Let us begin with the target, prefoldin subunit beta, part of a chaperone that helps other proteins fold; the chain shown may be only one domain of it. Its residues are numbered along this sequence: MRSCRDHGVLEGPPLPKAMSELERLQVVVGEVQTARQQVATVRNQVAELEGTIAAVEGQPEGLALHRHLGGVLIEVGDREGLISDLKTSHARLQEHLKRLTEHEARLIEAYETMRKDIEGSA

The binder is a small protein of 68 residues, numbered the same way, and its starting sequence is: SLSDEGYILVFVDPEGEVTGVFVVLIAPSPEERRRMLRLLASFMRLYRRRGNRRAYRLFRRAYRRVAQ

The two are predicted to dock like this:
């Protein structure tokens, strides 16, 4: 008894493997798009915080400053301390942006590698 | 973290008038954003009722920045 099924009409790429690779590529494309949006969002937040810090620093010395927390306005007795806290938050946010940008770069590299592998298999 | 609740900074001159309003809201969840918008709207209603057009406009500007 001979096997005649080895190289018939059904010999396209192995169907489960080819589908899995294309599905994985599609997932990575979605991850790249998500990472790009996260970078853009945090970059905008960095810019807004920079503007807030500059605006607070530019306020005249004779102005009272209040901070609203939990439904209550509280006078800020230490403007320099508040500005220092804002600058600390700015540094944390910039560090977050750096990590998001590095993550985006790694996803783009993964996408390029997978795309080349799929093209090489075709 | 500073982003956990967000806060409003309000500058007041010696006469007691609001001269600046700025919001600090870092990487907010959708819930945190909605909560800040409701808070800003409550200040807008307050200053509208008092006839304080300057404070109303300053809080409205802050509201628009958070909503975008």
């Amino acid at each position: 008894m001979r096997s005649c099924r080895d190289h018939g009409v059904l010999e396209g790429p192995p169907l489960p493997k080819a589908m899995s690779e294309l599905e994985r590529l599609q997932v990575v494309v979605g991850e790249v798009q998500t990472a790009r949006q996260q970078v853009a969002t945090v970059r905008n937040q960095v810019a807004e915080l920079e503007g807030t810090i500059a605006a607070v620093e530019g306020q005249p010395e004779g102005l009272a400053l209040h901070r609203h927390l939990g439904g209550v306005l509280i006078e800020v007795g230490d403007r320099e301390g508040l500005i220092s806290d804002l600058k600390t938050s700015h540094a944390r946010l910039q560090e977050h942006l750096k990590r998001l940008t590095e993550h985006e770069a790694r996803l783009i590299e993964a996408y390029e590698t997978m795309r080349k592998d799929i093209e090489g298999s075709a | 973290s500073l982003s956990d609740e967000g806060y409003i900074l309000v500058f007041v001159d010696p006469e007691g008038e609001v001269t600046g309003v700025f919001v600090v809201l870092i990487a907010p969840s959708p819930e945190e954003r909605r909560r800040m918008l409701r808070l800003l709207a409550s200040f807008m209603r307050l200053y509208r009722r008092r006839g304080n057009r300057r404070a109303y406009r300053l809080f409205r500007r802050a509201y628009r920045r958070v909503a975008q």

Every structure and every ranking discussed here is computed; nothing has been measured at the bench.

How does the starting design sit? Its first strand, residues 8 to 12, runs beside a target strand, and the backbones of I8, V10 and V12 hydrogen-bond with those of target H68, H66 and A64. Side chains fill in around this. Binder L9 reaches target L65, R67 and L82, while F11 sits among V56, Q59, L63 and L65. F22, V24 and I26 meet the target's helices at A55, L86 and L49. From the binder's first helix, L39 and F43 lean on H68, and F43 also meets L73. Keep that picture in mind as we change one residue at a time.

Binder L9 sits on the strand, against target L65, R67 and L82. Is binding to the target enhanced by the L9H variant?

Result: No, it is predicted to be greatly diminished. The parent sequence keeps its leucine. With H9 the model finds no placement it trusts, so there are no new contacts to read. Histidine is more polar than leucine, which may suit this largely greasy spot less well.

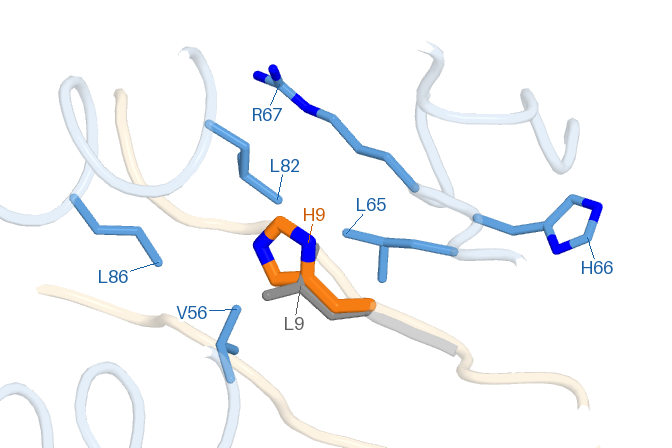
L9H laid onto the earlier design's pose, with the old side chain in gray, the new one in orange and target residues V56, L65, H66, R67, L82 and L86 in blue. These views use one predicted model apiece and draw its polar contacts as dashes; a bond that most other predictions lack is treated as absent in the text.

Now move to the binder's first helix, where L39 rests on target H68. Comment on whether L39S favours or disfavours binding to the target.

Result: It does neither, by prediction; the mutant ranks about level with the parent sequence, which stays as it was. The short, polar S39 has no steady contact with the target, so the leucine's touch on H68 is lost without a visible penalty. Perhaps that single contact contributes little in this version of the design.

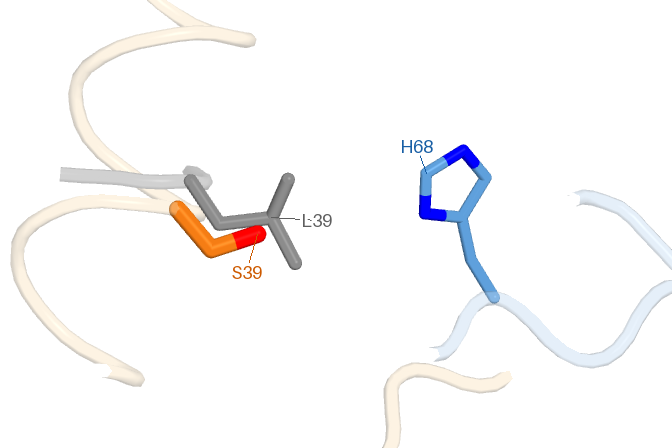
L39S beside target residue H68.

Binder D13 is in the loop just after the strand, only grazing target L63. With D13P, does the variant still hold onto the target as well as before?

Result: No, it is expected to hold on less well, and D13 stays. The predicted complex no longer settles into a dependable pose. So little contact was there to lose that contacts alone don't explain the drop. Proline is stiffer than aspartate and carries no charge, and either difference could matter.

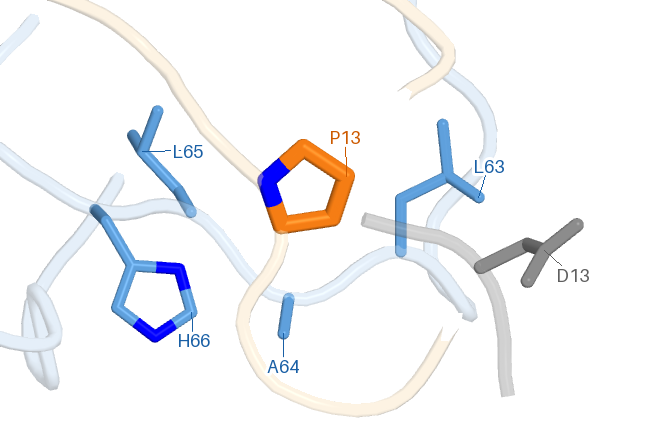
D13P laid onto the earlier design's pose, near target residues L63, A64, L65 and H66.

Binder V24 lies in a loop facing the target's helices, with its side chain against L86. How would you describe the impact of V24P on binding?

Result: Strongly negative, most likely, according to the prediction. The parent sequence retains V24. Once proline is in place, the modelled arrangement is too uncertain to say what P24 touches. Proline is still nonpolar, so lost greasiness is a poor explanation; its rigid ring restricting the loop is a likelier one.

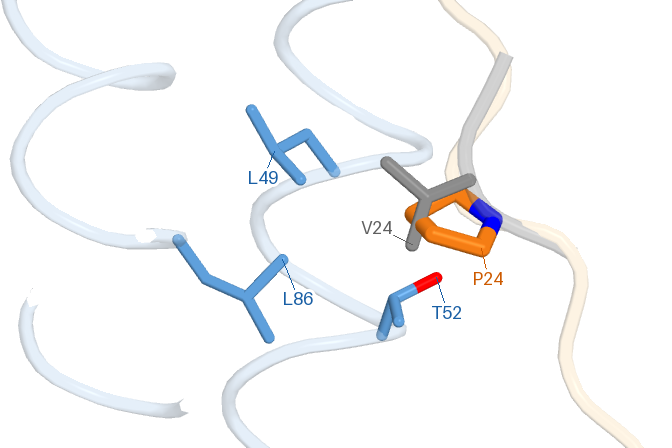
V24P laid onto the earlier design's pose, near target residues L49, T52 and L86.

Next comes P14, a loop residue that lightly brushes target G62. Would you expect P14A to destabilise the binder–target complex?

Result: Yes, the complex is predicted to be destabilised, and P14 is kept. A14 makes only a faint contact with L63. Elsewhere, Y7 loses L82, L9 loses L65 and F11 loses L63. Binder R65 gains a salt bridge with target E48, but that evidently doesn't make up the difference. Alanine is more flexible than proline, so a looser loop may be part of the reason.

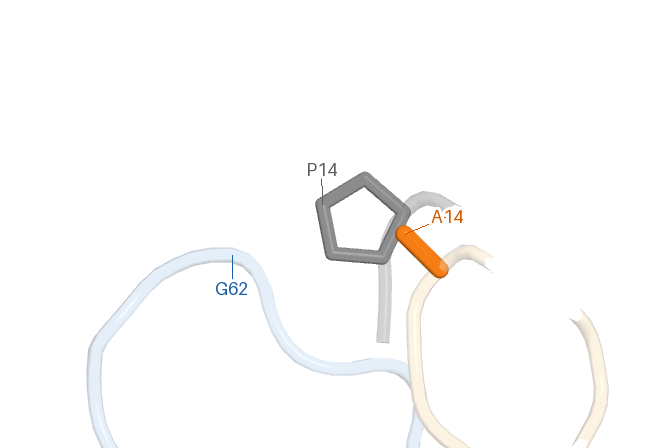
P14A beside target residue G62.

Consider I26, a loop residue whose side chain covers target L49. Is binding to the target enhanced by the I26A variant?

Result: No, the prediction has it greatly diminished. I26 remains in the parent sequence. The model cannot place the mutant reliably, so A26 has no contacts we can interpret. Alanine is greasy too, but much smaller, and probably fills less of the space beside the target's helices.

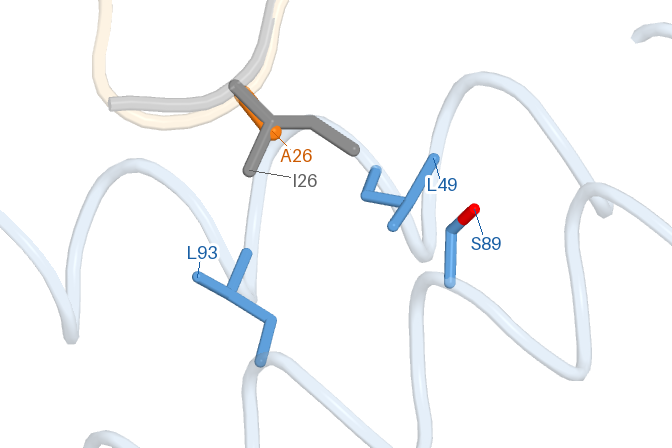
I26A laid onto the earlier design's pose, near target residues L49, S89 and L93.

Back to P14 and its light touch on G62, this time with a bulkier replacement. Comment on whether P14L favours or disfavours binding to the target.

Result: It disfavours binding, by prediction, and the parent sequence is unchanged. No trustworthy pose emerges for L14. Leucine is larger and greasier than alanine, yet both replacements rank worse than proline. What they share is the loss of proline's stiffness, which is a reasonable, if unproven, explanation.

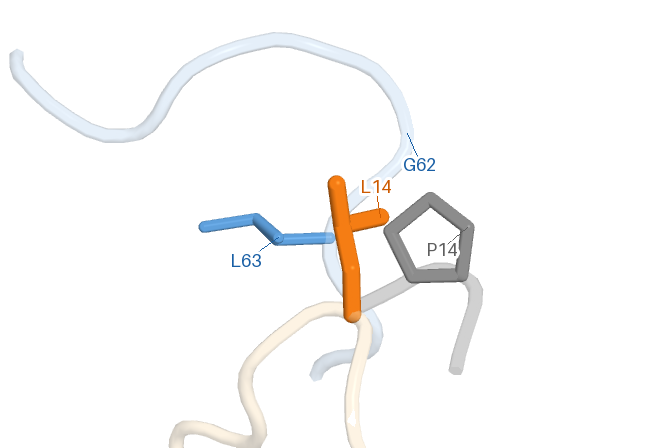
P14L near target residues G62 and L63.

Near the binder's start, L2 lightly touches target D85, L86 and R92. With L2D, does the variant still hold onto the target as well as before?

Result: No, it is predicted to hold on less well, so L2 stays. The modelled complex loses its clear placement, and D2's contacts cannot be read. Aspartate swaps a greasy side chain for a charged one, which probably suits the neighbourhood of L86 less well.

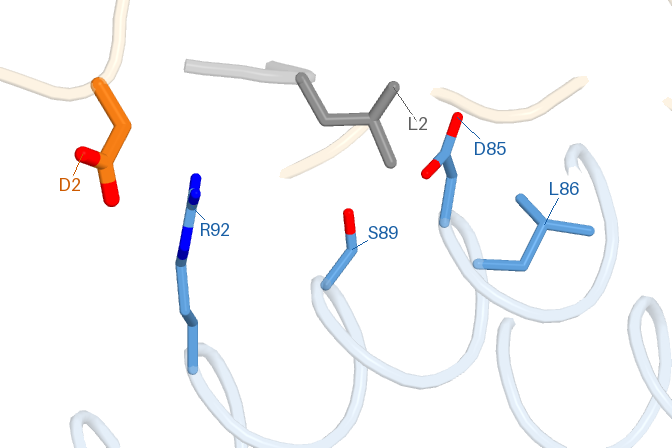
L2D laid onto the earlier design's pose, near target residues D85, L86, S89 and R92.

What if the replacement at that same position is polar but uncharged? How would you describe the impact of L2S on binding?

Result: Negative, most likely, in the prediction; the parent sequence still carries L2. Again the model offers no pose firm enough to show what S2 does. Serine has no charge, so charge alone cannot account for both results. Losing leucine's greasy bulk fits both.

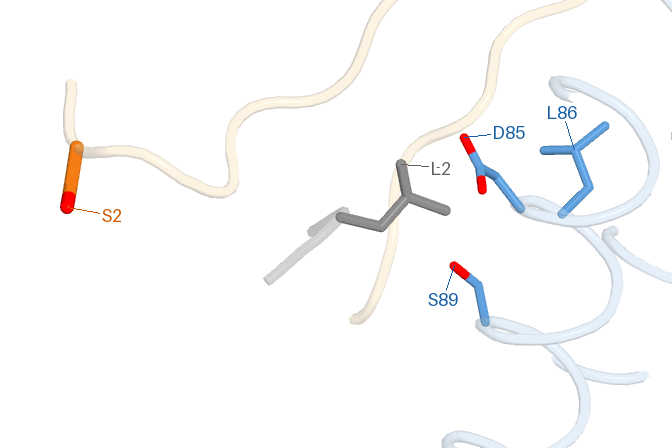
L2S laid onto the earlier design's pose, near target residues D85, L86 and S89.

Binder Y7 sits just before the strand, its ring against target R67 and L82. Would you expect Y7S to destabilise the binder–target complex?

Result: No, the complex is predicted to be stabilised, and Y7S joins the parent sequence. S7 gives up L82 but keeps its contact with R67 and adds a hydrogen bond to it. A small polar residue may simply suit this place beside a charged arginine better than a large ring.

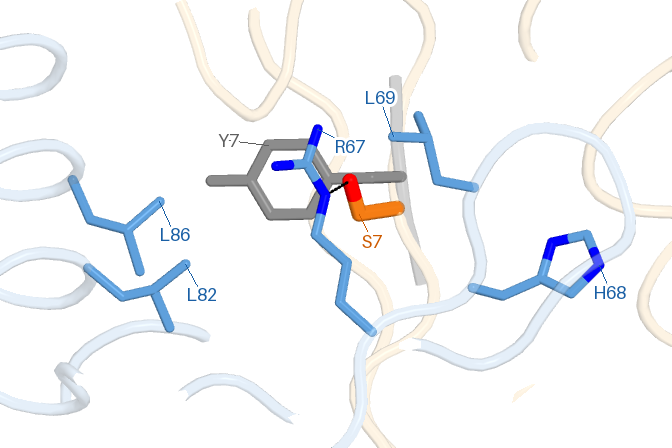
Y7S near target residues R67, H68, L69, L82 and L86.

One residue along, I8 pairs with target H68 through its backbone and also covers it with its side chain. Is binding to the target enhanced by the I8K variant?

Result: No, it is predicted to be greatly diminished, so I8 is kept. The mutant has no reliable modelled pose, and K8's contacts stay unknown. Lysine is long and positively charged where isoleucine is greasy, a change that plausibly weakens the packing against H68.

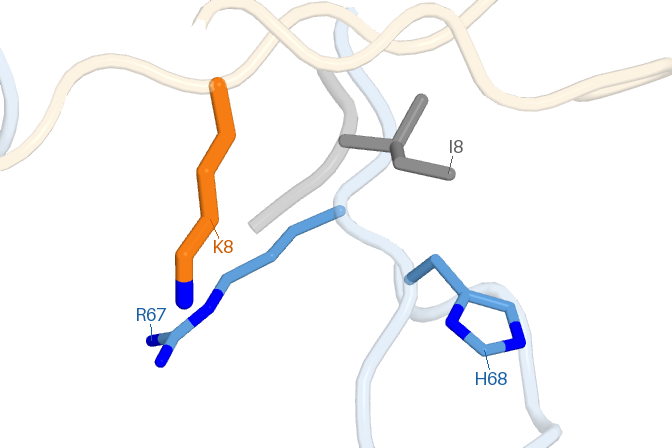
I8K laid onto the earlier design's pose, near target residues R67 and H68.

On the helix, F43 also rests on target H68. Comment on whether F43K favours or disfavours binding to the target.

Result: It favours binding, by prediction, and F43K is carried forward alongside Y7S. K43 still lies against H68, so the listed contact is the same before and after. The contacts therefore don't explain the gain. They do suggest that an aromatic ring isn't needed here.

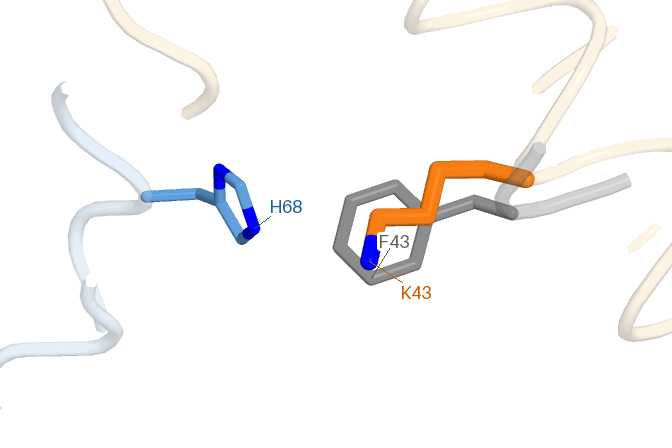
F43K beside target residue H68.

At the end of the strand, V12 shares a backbone hydrogen bond with target A64. With V12Y, does the variant still hold onto the target as well as before?

Result: Yes, and far better, according to the prediction; V12Y enters the parent sequence. Y12 keeps the A64 pairing, adds a backbone hydrogen bond to Q59, hydrogen-bonds to H66, and lies against both A64 and H66. The whole pose shifts too: L2 gains R92, V10 gains L73 and F11 gains A55, while S7 loses R67, L9 loses L65 and F11 loses L63. Tyrosine can both pack and hydrogen-bond, which probably helps, though the shift makes its own share hard to separate.

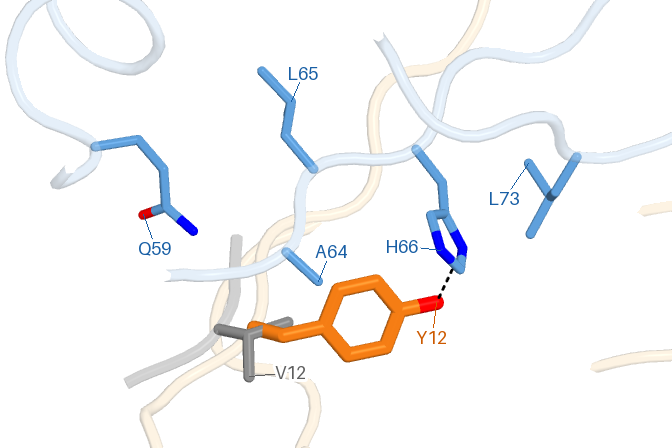
V12Y with the old binder laid onto the new pose, near target residues Q59, A64, L65, H66 and L73.

In this shifted pose, I26 meets target L93 and its backbone hydrogen-bonds to Q45. How would you describe the impact of I26L on binding?

Result: Negligible, most likely; the prediction puts the two about level, and I26 stays. L26 still covers L93, although the Q45 hydrogen bond is no longer seen. L2 trades R92 for L86, and R35 lets go of G70. Leucine and isoleucine are similar in size and greasiness, which may be why so little changes.

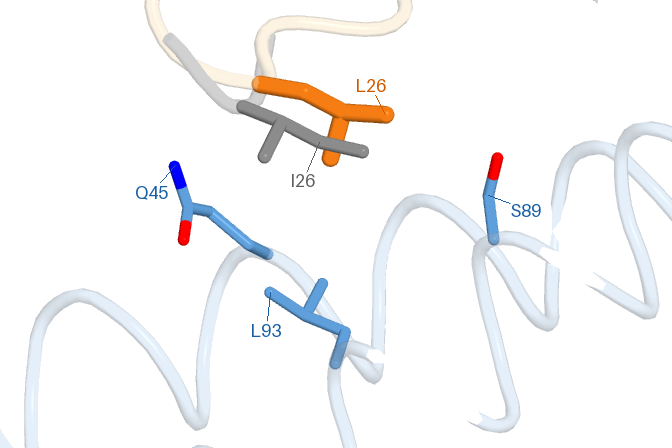
I26L near target residues Q45, S89 and L93.

Y12 now contacts target Q59, A64 and H66. Would you expect Y12S to destabilise the binder–target complex?

Result: Yes, the complex is predicted to be destabilised, and Y12 remains. S12 retains only the backbone pairing with A64. The pose moves again: S7 regains R67 and F11 picks up L63 and R79, but I8 loses H68, V10 loses L73 and F11 loses A55. Serine is polar but small, so it probably cannot replace tyrosine's broad contact.

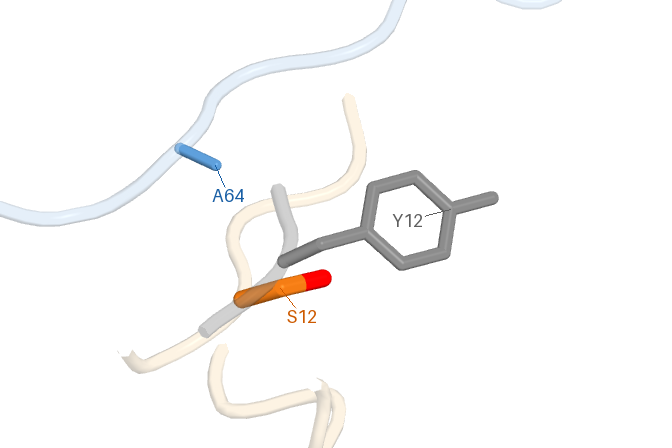
Y12S with the old binder laid onto the new pose, beside target residue A64.

L39 now touches both H68 and L73 of the target. Is binding to the target enhanced by the L39H variant?

Result: No, the prediction shows it greatly diminished, and L39 is retained. H39 gains a hydrogen bond to H68 and still lies against it, but loses L73. K43 loses L73 as well, R35 loses G70, and L2 exchanges R92 for D85 and L86. Histidine's greater polarity may suit L73 poorly. Still, serine at this position costs nothing in the starting design, so polarity cannot be a general rule here.

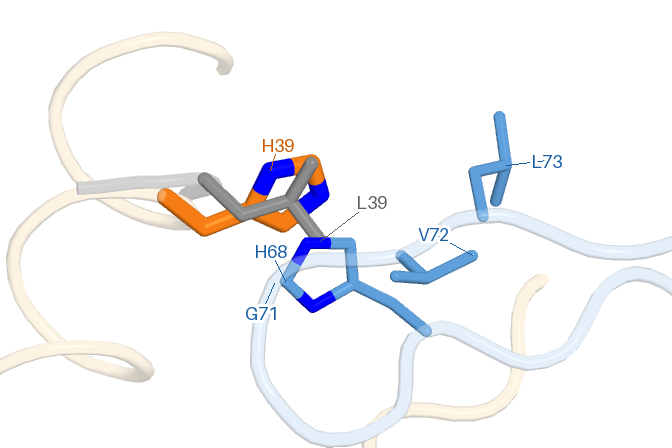
L39H near target residues H68, G71, V72 and L73.

L9 currently covers target R67 and L82. Comment on whether L9M favours or disfavours binding to the target.

Result: It strongly disfavours binding, by prediction, so the parent sequence keeps L9. M9 does reach V56, L65 and L82, but it loses R67. Around it, L2 loses R92, I8 loses H68 and V10 loses L73. Methionine is greasy as well, so greasiness alone is not enough. Its longer, more flexible chain may fit less neatly.

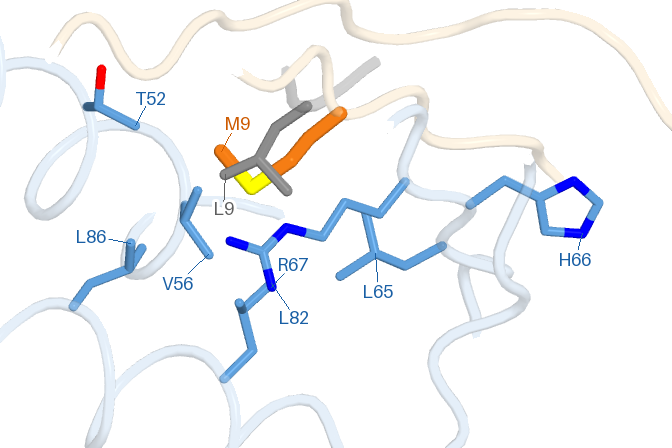
L9M near target residues T52, V56, L65, H66, R67, L82 and L86.

V24 now sits against target L49. With V24I, does the variant still hold onto the target as well as before?

Result: Yes, just about as well, in the prediction, and V24 is kept. I24 leaves L49 for T52 and L86, while F22 loses G51 and R35 loses G70. Isoleucine is only slightly larger than valine and equally greasy, so the loop seems to accommodate it.

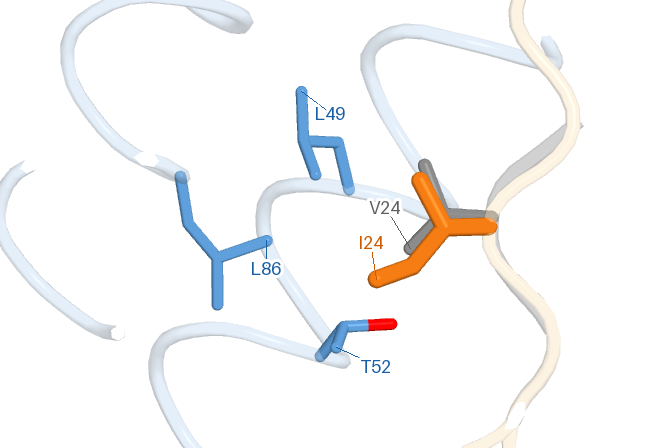
V24I near target residues L49, T52 and L86.

F22, on the second strand, spreads over target G51, T52 and A55. How would you describe the impact of F22L on binding?

Result: Negligible, most likely; the two are predicted to be about equal, and F22 stays. L22 keeps only T52, and both L2's contact with R92 and R35's with G70 disappear. Leucine is still greasy, which may be enough here without an aromatic ring.

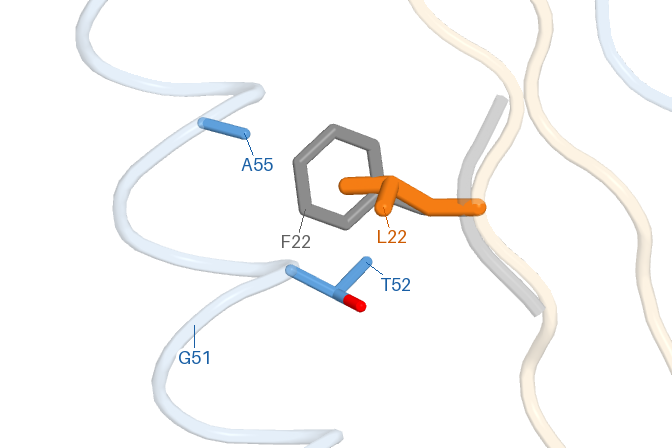
F22L near target residues G51, T52 and A55.

The best design overall is therefore the starting sequence with Y7S/F43K/V12Y, and it is predicted to rank far better than the start: SLSDEGSILVFYDPEGEVTGVFVVLIAPSPEERRRMLRLLASKMRLYRRRGNRRAYRLFRRAYRRVAQ

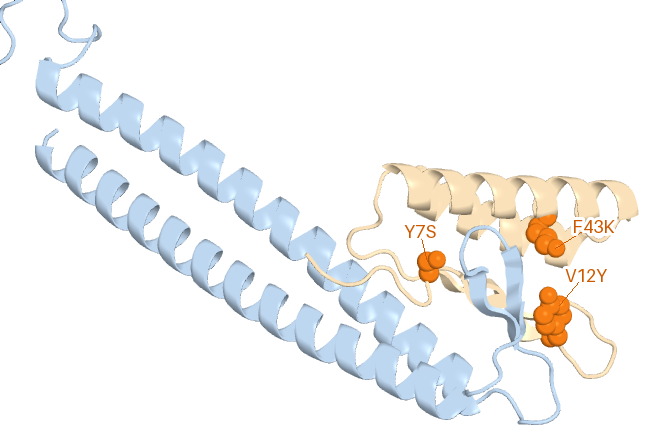
The whole final complex, with the target in pale blue, the binder in pale orange and the side chains changed from the start shown as orange spheres.

So what does this target want from a binder? The predictions favor a strand paired with target residues A64, H66 and H68, carrying the right side chains. Position 8 should stay greasy rather than become lysine. Position 9 wants leucine itself, since both histidine and methionine fare far worse. Position 12 favors tyrosine, which reaches Q59, A64 and H66, although the pose moves whenever this residue changes.

Around the strand, position 2 favors leucine over aspartate or serine. Position 26 needs a greasy side chain of some size: leucine serves about as well as isoleucine, but alanine does not. Position 24 takes valine or isoleucine and should avoid proline. Position 22 accepts phenylalanine or leucine. In the loop, keep D13, and keep proline at 14, where neither alanine nor leucine replaces it well.

Polar residues have their place too. Serine is favored over tyrosine at position 7, beside R67, and lysine over phenylalanine at position 43, though the contacts leave that second gain unexplained. At position 39, avoid histidine in the improved design; serine is tolerated in the starting one, but is untested in the later one. Finally, don't judge a design by one contact: those from L2 to R92 and from R35 to G70 can both vanish with little predicted cost.